Scientist: What surface does the binder cover on this target, a carboxymuconolactone decarboxylase family protein? Here are the sequences.

Target: MLDKIKKALEREPDEAADELLHEVERVTGEVPYILNFMRRTPDLLVARVLYENAVMREFKRLDPRTVELISVAVASALRCSHCTRMHIRVARRLGVSEEEIFDAILIASSLSNASVLAEATRSLEADGTQPCTVCDTTPPPEKKGRENGK

Starting minibinder: GKTLMGIAKDPEIIKEAGNSKEKLFEYIDVLEEQARKEAEELGLSEKEEMRRANLAAATLVWRAMLYRAAKN

Modelled complex:
């Protein structure tokens, strides 16, 4: 059942790492910078690739196109340009349209915008539970003697 | 009683597996057996059993190697 993981762990670490990096390049079209960097610690690199494969490539409920669209959105929101570029490449190889890729980016943009607004407006509500008066578009109660513009 | 992920994320198991490759292999076997037991109890397919086992083992391996690296 777990023969792939056991075989990878039984192999000489440098050889296992090289073969895994070759497979990553074959599947994704490149070897990400961080995996090349981690080649210095081949046991950790092997573990990282095995974990990533288990999470990203062996889904049974999410199809590969869905996984890559989620990955594009998450990478975009995290502002990781390398991750974003790589996942867009993989999405294209799976037949994901340019329009679908841009939709994933728009979702990331929309949620990032909402996050900035939500977080910043909590700072406007400095004493905790008070509502943000600037966030409420309902006109405030009339102040006596103030009539501007007309 | 622990679940697959309960074993794979147990700090003491991670520590033991990070300190000894022999222990890491022993716990991978434990995870394989636990996955088999859970698949039988839940009526899971072989593909779902394999998916669960592979994720748990890969999680333990990753966390064990992180533990080992952090010691150095």
């Amino acid at each position: 059942m777990l023969d792939k993981i056991k075989k990878a762990l039984e192999r000489e670490p440098d050889e296992a790492a090289d073969e895994l990096l070759h497979e990553v390049e074959r599947v994704t079209g490149e070897v990400p910078y961080i995996l090349n960097f981690m080649r210095r610690t081949p046991d950790l690199l092997v573990a990282r690739v095995l974990y990533e494969n288990a999470v990203m490539r062996e889904f049974k409920r999410l199809d590969p196109r869905t996984v890559e669209l989620i990955s594009v959105a998450v990478a975009s929101a995290l502002r990781c340009s390398h991750c974003t570029r790589m996942h867009i490449r993989v999405a294209r190889r799976l037949g994901v349209s340019e329009e679908e890729i841009f939709d994933a980016i728009l979702i990331a943009s929309s949620l990032s915008n909402a996050s900035v607004l939500a977080e910043a407006t909590r700072s406007l509500e400095a004493d905790g539970t008070q509502p943000c008066t600037v966030c409420d578009t309902t006109p405030p109660p009339e102040k006596k003697g103030r009539e501007n513009g007309k | 009683g622990k679940t697959l992920m309960g074993i794979a994320k147990d700090p003491e198991i991670i520590k033991e597996a990070g300190n000894s490759k022999e222990k890491l292999f022993e716990y991978i076997d434990v995870l394989e057996e636990q996955a088999r037991k859970e698949a039988e109890e839940l009526g899971l397919s072989e593909k779902e059993e394999m998916r669960r086992a592979n994720l748990a083992a890969a999680t333990l391996v990753w966390r064990a190697m992180l533990y080992r690296a952090a010691k150095n």

Colleague: It covers a mostly helical surface of nonpolar and charged side chains. The binder's third helix lies against the target's N-terminal stretch, Met1 to Glu10, and its fourth helix spans that stretch and the region from target Met38 to Phe59. All the structures and binding effects we discuss are computed, not measured at the bench.

Scientist: Each round makes replacements in the parent, the best binder so far. Does A58L help, hurt, or make no difference?

Colleague: It hurts predicted binding. Binder Ala58 only grazes target Ile5, Leu50, Tyr51 and Ala54. Leucine presses against the first three, but binder Glu32 loses its hold on target Met1 and Lys6. The added bulk may shift how the binder sits.

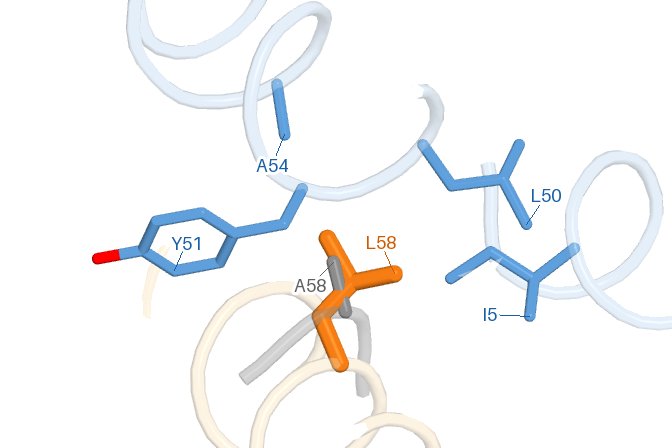
A58L, with the old side chain gray, the new one orange, and target Ile5, Leu50, Tyr51 and Ala54 blue. These views use one predicted model apiece and draw its polar contacts as dashes; some don't hold up in repeat predictions, and the text doesn't count them.

Scientist: Is M50E+R51E+V61I a better binder, a worse one, or equivalent?

Colleague: Equivalent, as modelled, so the parent stays. Binder Glu50 still meets target Met1, and Ile61 keeps valine's contacts with target Leu9 and Ala47. Binder Glu51 gives up target Glu58 and Phe59 for Lys60.

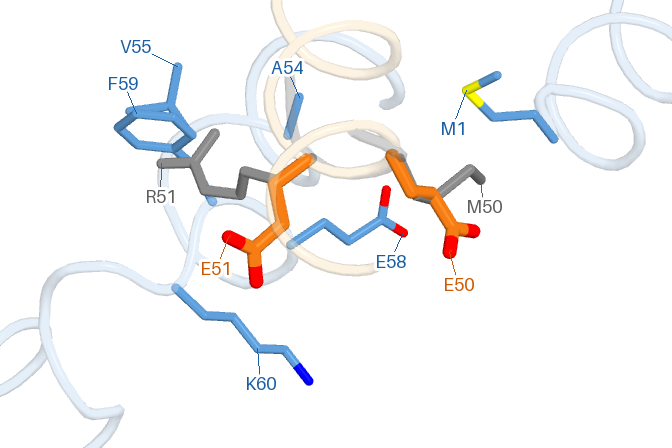
R51E+M50E near target Met1, Glu58, Phe59 and Lys60.

Scientist: Pick the word for binding with N54V: stronger or weaker?

Colleague: Stronger, by prediction, and it becomes the parent. Binder position 54 trades a hydrogen bond to target Glu58 for nonpolar contact with target Leu2 and Ala54, which plausibly suits valine. Elsewhere, binder Arg68 gains a salt bridge to target Asp43, while binder Glu32 loses its bridge to target Lys6.

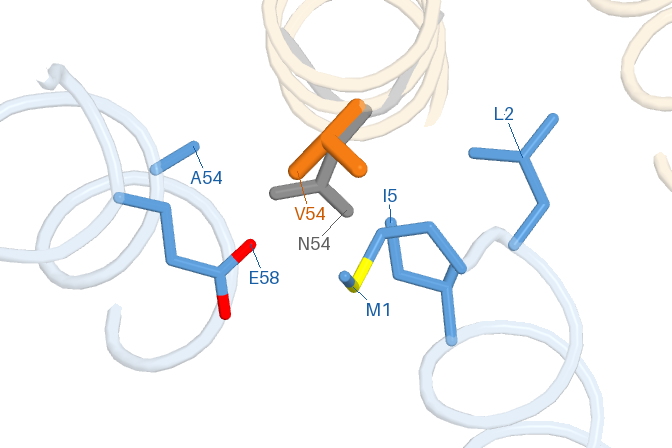
N54V near target Leu2, Ala54 and Glu58.

Scientist: Is M50W a gain or a loss?

Colleague: A predicted loss. Tryptophan keeps methionine's contact with target Met1, hydrogen-bonds to its backbone, and reaches target Glu58 and Lys60. These added contacts don't explain the decline.

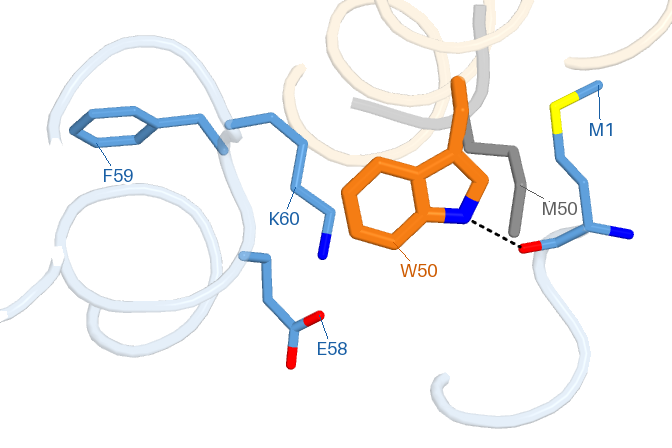
M50W near target Met1, Glu58, Phe59 and Lys60.

Scientist: How do you rate R51K+A57D+M65Q?

Colleague: It hurts badly in the prediction, which finds no reliable placement for the binder. In the parent, Arg51 meets target Phe59 and Arg61, Ala57 meets target Leu2, and Met65 meets target Asp43, Leu44 and Ala47. Putting charged or polar groups against those leucines could be costly, but the replacements can't be judged separately here.

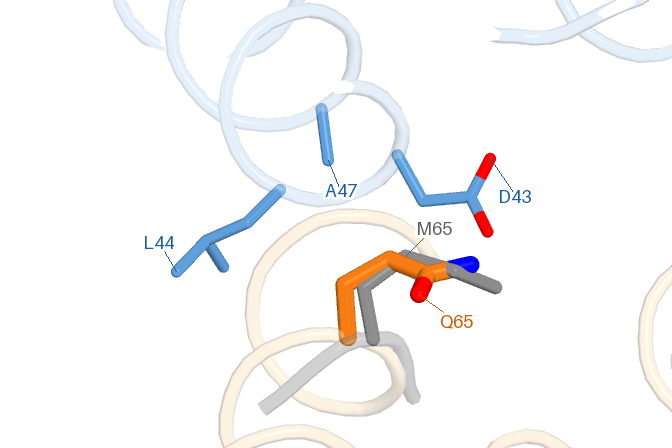
M65Q with target Asp43, Leu44 and Ala47.

Scientist: Evaluate L66I: better, worse, or equivalent?

Colleague: Computed to be equivalent, and it isn't kept. Binder Leu66 rests on target Leu44, whereas isoleucine hardly reaches it. That particular contact seems to matter little.

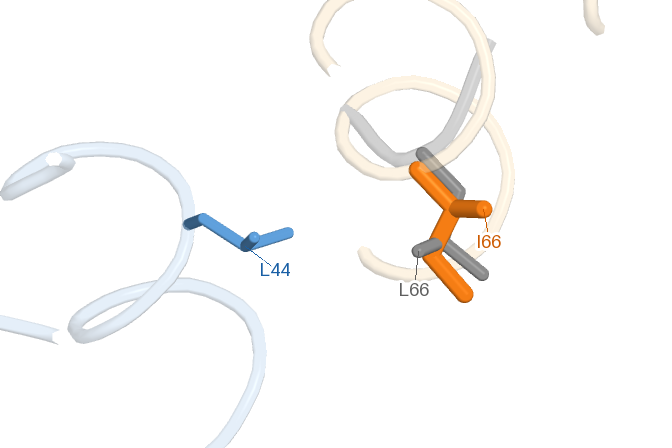
L66I beside target Leu44.

Scientist: Stronger or weaker with D29Y+L55V+A57L?

Colleague: Far weaker, as predicted, with no dependable bound arrangement. Removing binder Asp29 removes the charge that pairs with target Lys6. The side chain facing target Ala54 also shrinks, and the one facing target Leu2 grows. Any of these could contribute.

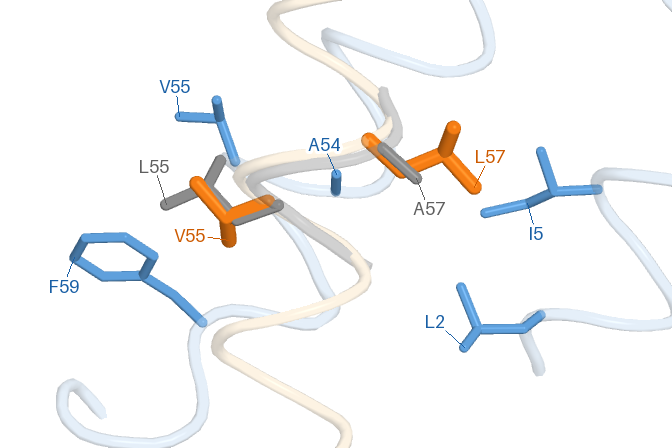
A57L+L55V with target Leu2, Ile5 and Ala54.

Scientist: Would you call F25L+K47R+A69H a gain or a loss?

Colleague: A predicted gain, and all three carry forward. Binder Ala69 only brushes target Leu44, but histidine lies against Thr41, Asp43 and Leu44 and hydrogen-bonds to Asp43. Where binder Lys47 skims target Lys60, arginine bonds to its backbone and leans on target Phe59. Binder Leu25 keeps phenylalanine's contacts with target Lys6, Leu9 and Glu10. A better grip at both ends of the fourth helix may explain it, though no replacement is isolated.

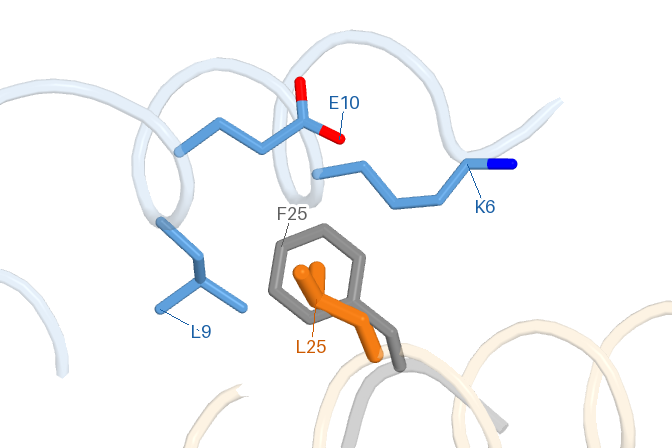
F25L near target Lys6, Leu9 and Glu10.

Scientist: Does L25F+A53L+H69A help or hurt?

Colleague: It hurts predicted binding greatly. Returning to Ala69 gives up histidine's contacts around target Asp43, while Phe25 meets the same residues as leucine. Binder Leu53 keeps target Leu2 but loses Met1, as does binder Glu32. Crowding at the target's N-terminus may compound the loss of histidine.

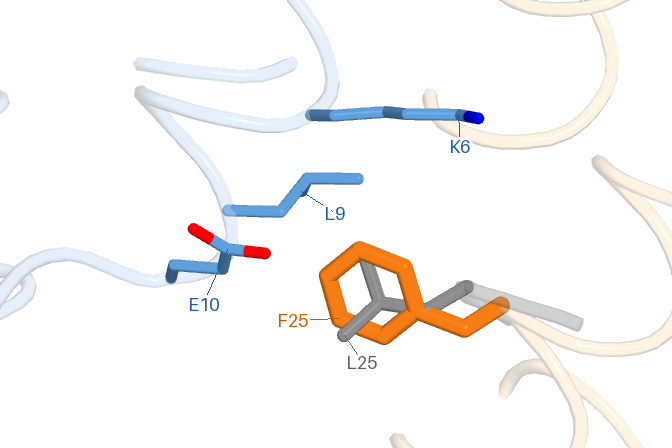
L25F near target Lys6, Leu9 and Glu10.

Scientist: Does A53P make a better binder or a worse one?

Colleague: A worse one, as modelled. Binder Ala53 touches target Met1 and Leu2, and proline retains only Met1. Proline also lacks the backbone NH that a helix uses for hydrogen bonding, so it may distort the fourth helix.

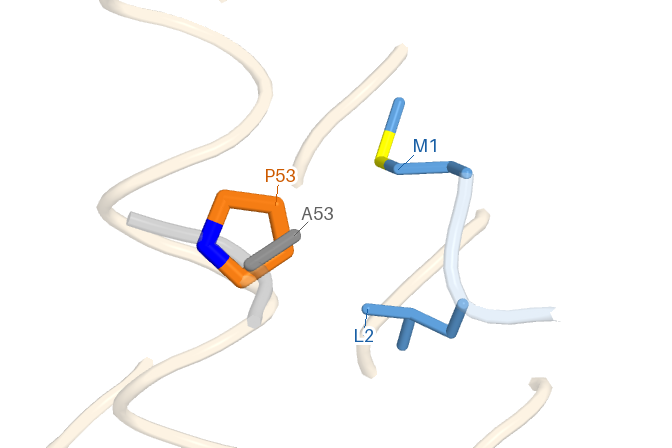
A53P beside target Met1 and Leu2.

Scientist: And M65Q alone: stronger or weaker?

Colleague: Predicted to be weaker. Glutamine keeps target Ala47 but lets go of Asp43 and Leu44, and the binder's third helix loses contacts with target Met1 and Leu2. A polar amide seems a poor substitute for methionine's nonpolar surface.

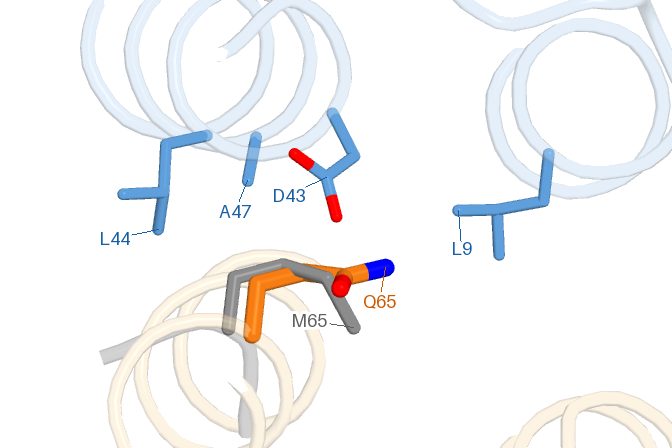
M65Q near target Leu9, Asp43, Leu44 and Ala47.

Scientist: Is L4V+V54N+R68K a gain or a loss, in your view?

Colleague: A computed gain, making it the new parent. Binder Asn54 regains the hydrogen bond to target Glu58 and keeps contact with Leu2 and Phe59, though not Ala54. Binder Lys68 preserves the salt bridge to target Asp43, and position 4 has no lasting target contact either way. Valine wins at position 54 in the earlier round, so the changed parent or the accompanying replacements may matter here.

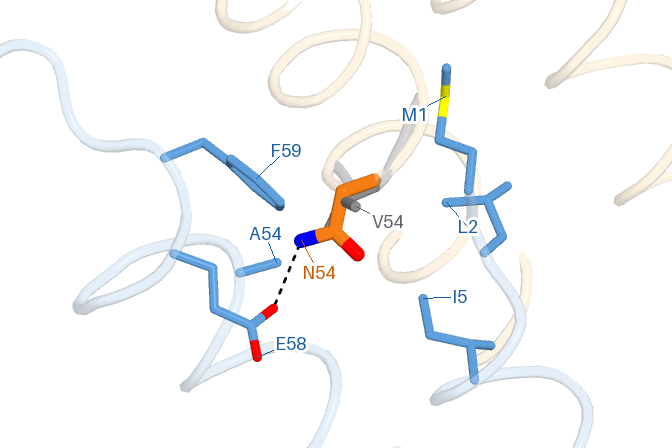
V54N near target Leu2, Ala54, Glu58 and Phe59.

Scientist: Rate R47E+N54T+W62Y: helps, hurts, or neutral?

Colleague: It's predicted to hurt. Binder Glu47 loses arginine's bond to the backbone of target Lys60, and Thr54 loses the bond to target Glu58, touching only Met1. Binder Tyr62 keeps most of tryptophan's partners but misses target Met38. Each loss could play a part.

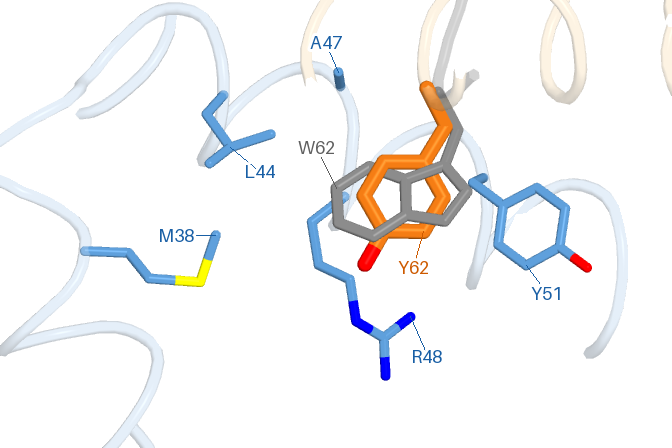
W62Y near target Met38, Leu44, Arg48 and Tyr51.

Scientist: How does A58L+V61A+W62I compare as a binder?

Colleague: Far worse, by prediction. Binder Leu58 again reaches target Ile5, Leu50 and Tyr51, but Ala61 scarcely meets target Leu9 and Ala47, and Ile62 drops target Met38, Leu44 and Arg48. Adding bulk at one spot while removing it nearby probably spoils the fit.

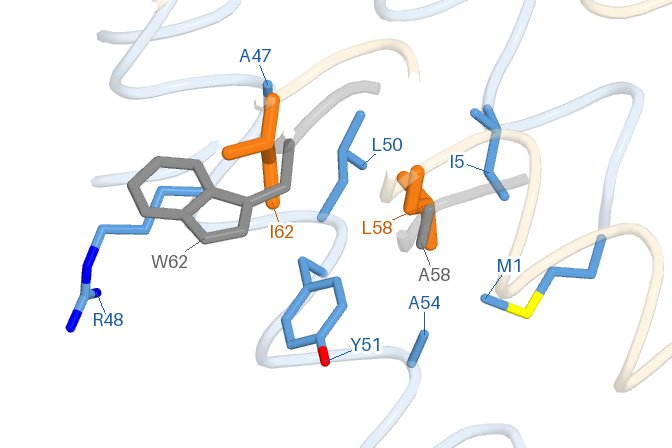
W62I+A58L near target Ile5, Ala47, Leu50 and Tyr51.

Scientist: Which word fits W62G, stronger or weaker?

Colleague: Much weaker, as computed. Binder Trp62 spreads across target Met38, Leu44, Ala47, Arg48 and Tyr51, while glycine leaves only a faint touch on Ala47. The broad ring appears central to the interface, although glycine may also loosen the helix.

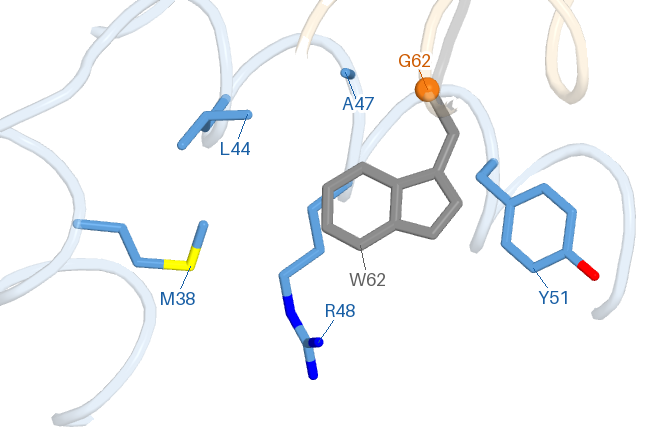
W62G near target Met38, Leu44, Ala47, Arg48 and Tyr51.

Scientist: Gain or loss for M65Y?

Colleague: Seemingly a wash in the prediction, so methionine stays. Tyrosine keeps target Asp43 and Ala47 and exchanges Leu44 for Leu9. Set beside glutamine, this suggests the position needs ample nonpolar surface but accepts different shapes.

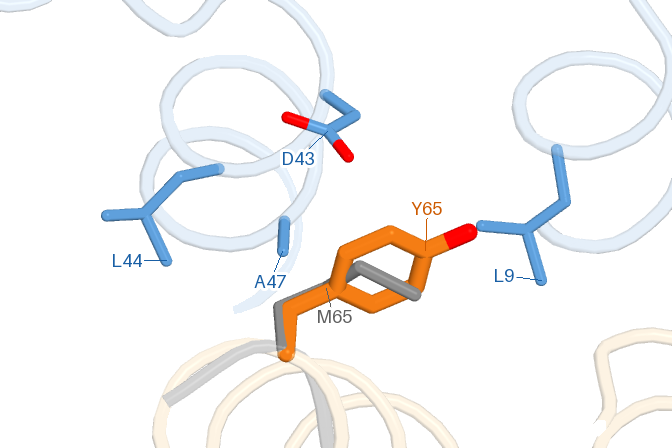
M65Y near target Leu9, Asp43, Leu44 and Ala47.

Scientist: Does L44Y+M50E+N54V help, hurt, or neither?

Colleague: It hurts modelled binding. The binder's own position 44, in a loop, makes no steady contact with the target before or after. Binder Glu50 and Val54 both lose target Phe59, and valine can't hydrogen-bond to target Glu58. Binder Glu32 also loses its polar links to target Met1, Leu2 and Lys6. The blame can't be assigned to valine alone.

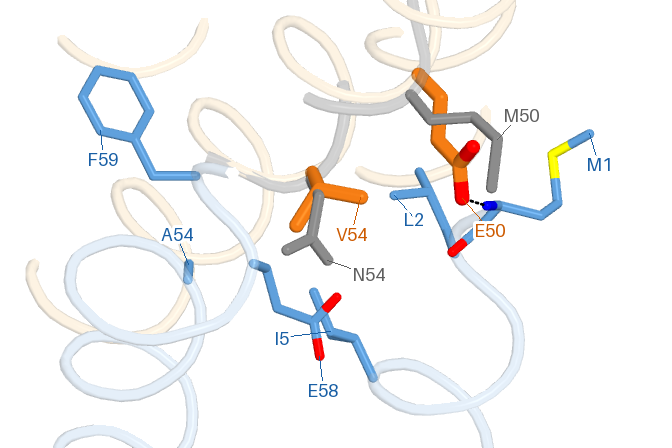
N54V+M50E near target Met1, Leu2, Glu58 and Phe59.

Scientist: Evaluate L25Y+E48Q+H69M: better, worse, or equivalent?

Colleague: Far worse in the prediction, with the binder's placement uncertain. Binder Gln48 lacks the charge that pairs with target Arg61, Met69 can't reproduce histidine's hydrogen bond to target Asp43, and Tyr25 adds bulk by target Lys6 and Leu9. These are only possible causes, inferred from the parent.

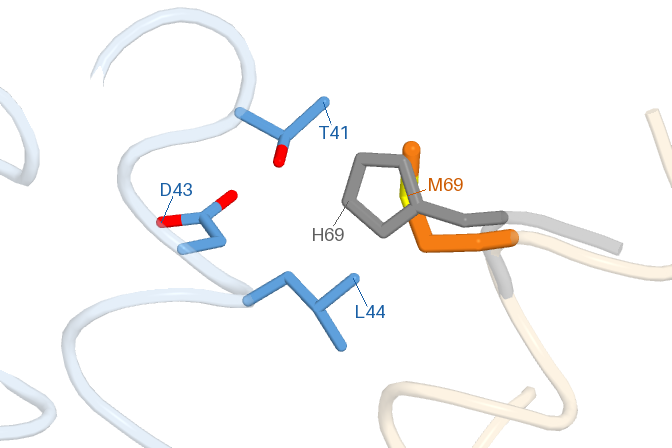
H69M with target Thr41, Asp43 and Leu44.

Scientist: Which design is best overall?

Colleague: The one carrying L4V+F25L+K47R+R68K+A69H, with position 54 back at asparagine. It is predicted to bind far better than the starting design, and its interface is modelled with confidence.

Final sequence: GKTVMGIAKDPEIIKEAGNSKEKLLEYIDVLEEQARKEAEELGLSEREEMRRANLAAATLVWRAMLYKHAKN

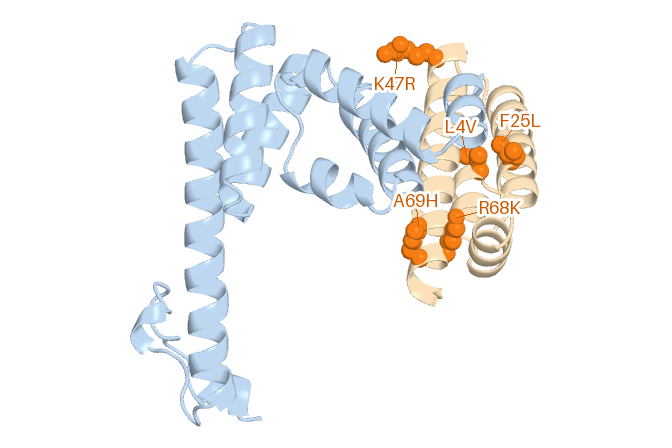
The final complex, with the target pale blue, the binder pale orange, and side chains that differ from the start as orange spheres.

Scientist: So what does this target want from a binder?

Colleague: The predictions favor a nonpolar center. That means a large aromatic at binder position 62, preferably tryptophan, over target Leu44 to Tyr51, with methionine or tyrosine at 65 and valine, or perhaps isoleucine, at 61. They favor small alanine at binder position 58, and probably at 53 and 57, which face target Leu2.

Around that center, they favor matched polar partners: binder Asp29 and Glu32 for target Lys6 and the N-terminal backbone, binder Arg47 for the backbone of target Lys60, binder Glu48 for target Arg61, and binder Lys68 and His69 for target Asp43. Support for these comes from modelled contacts and combined replacements, so their individual worth is uncertain. Binder position 54 can take valine or asparagine, with asparagine bonding to target Glu58 in the best design.

The predictions argue against glycine at 62, glutamine at 65, proline at 53, leucine at 58 and tryptophan at 50. The last two show that a larger side chain can touch more of this target and still lower expected binding.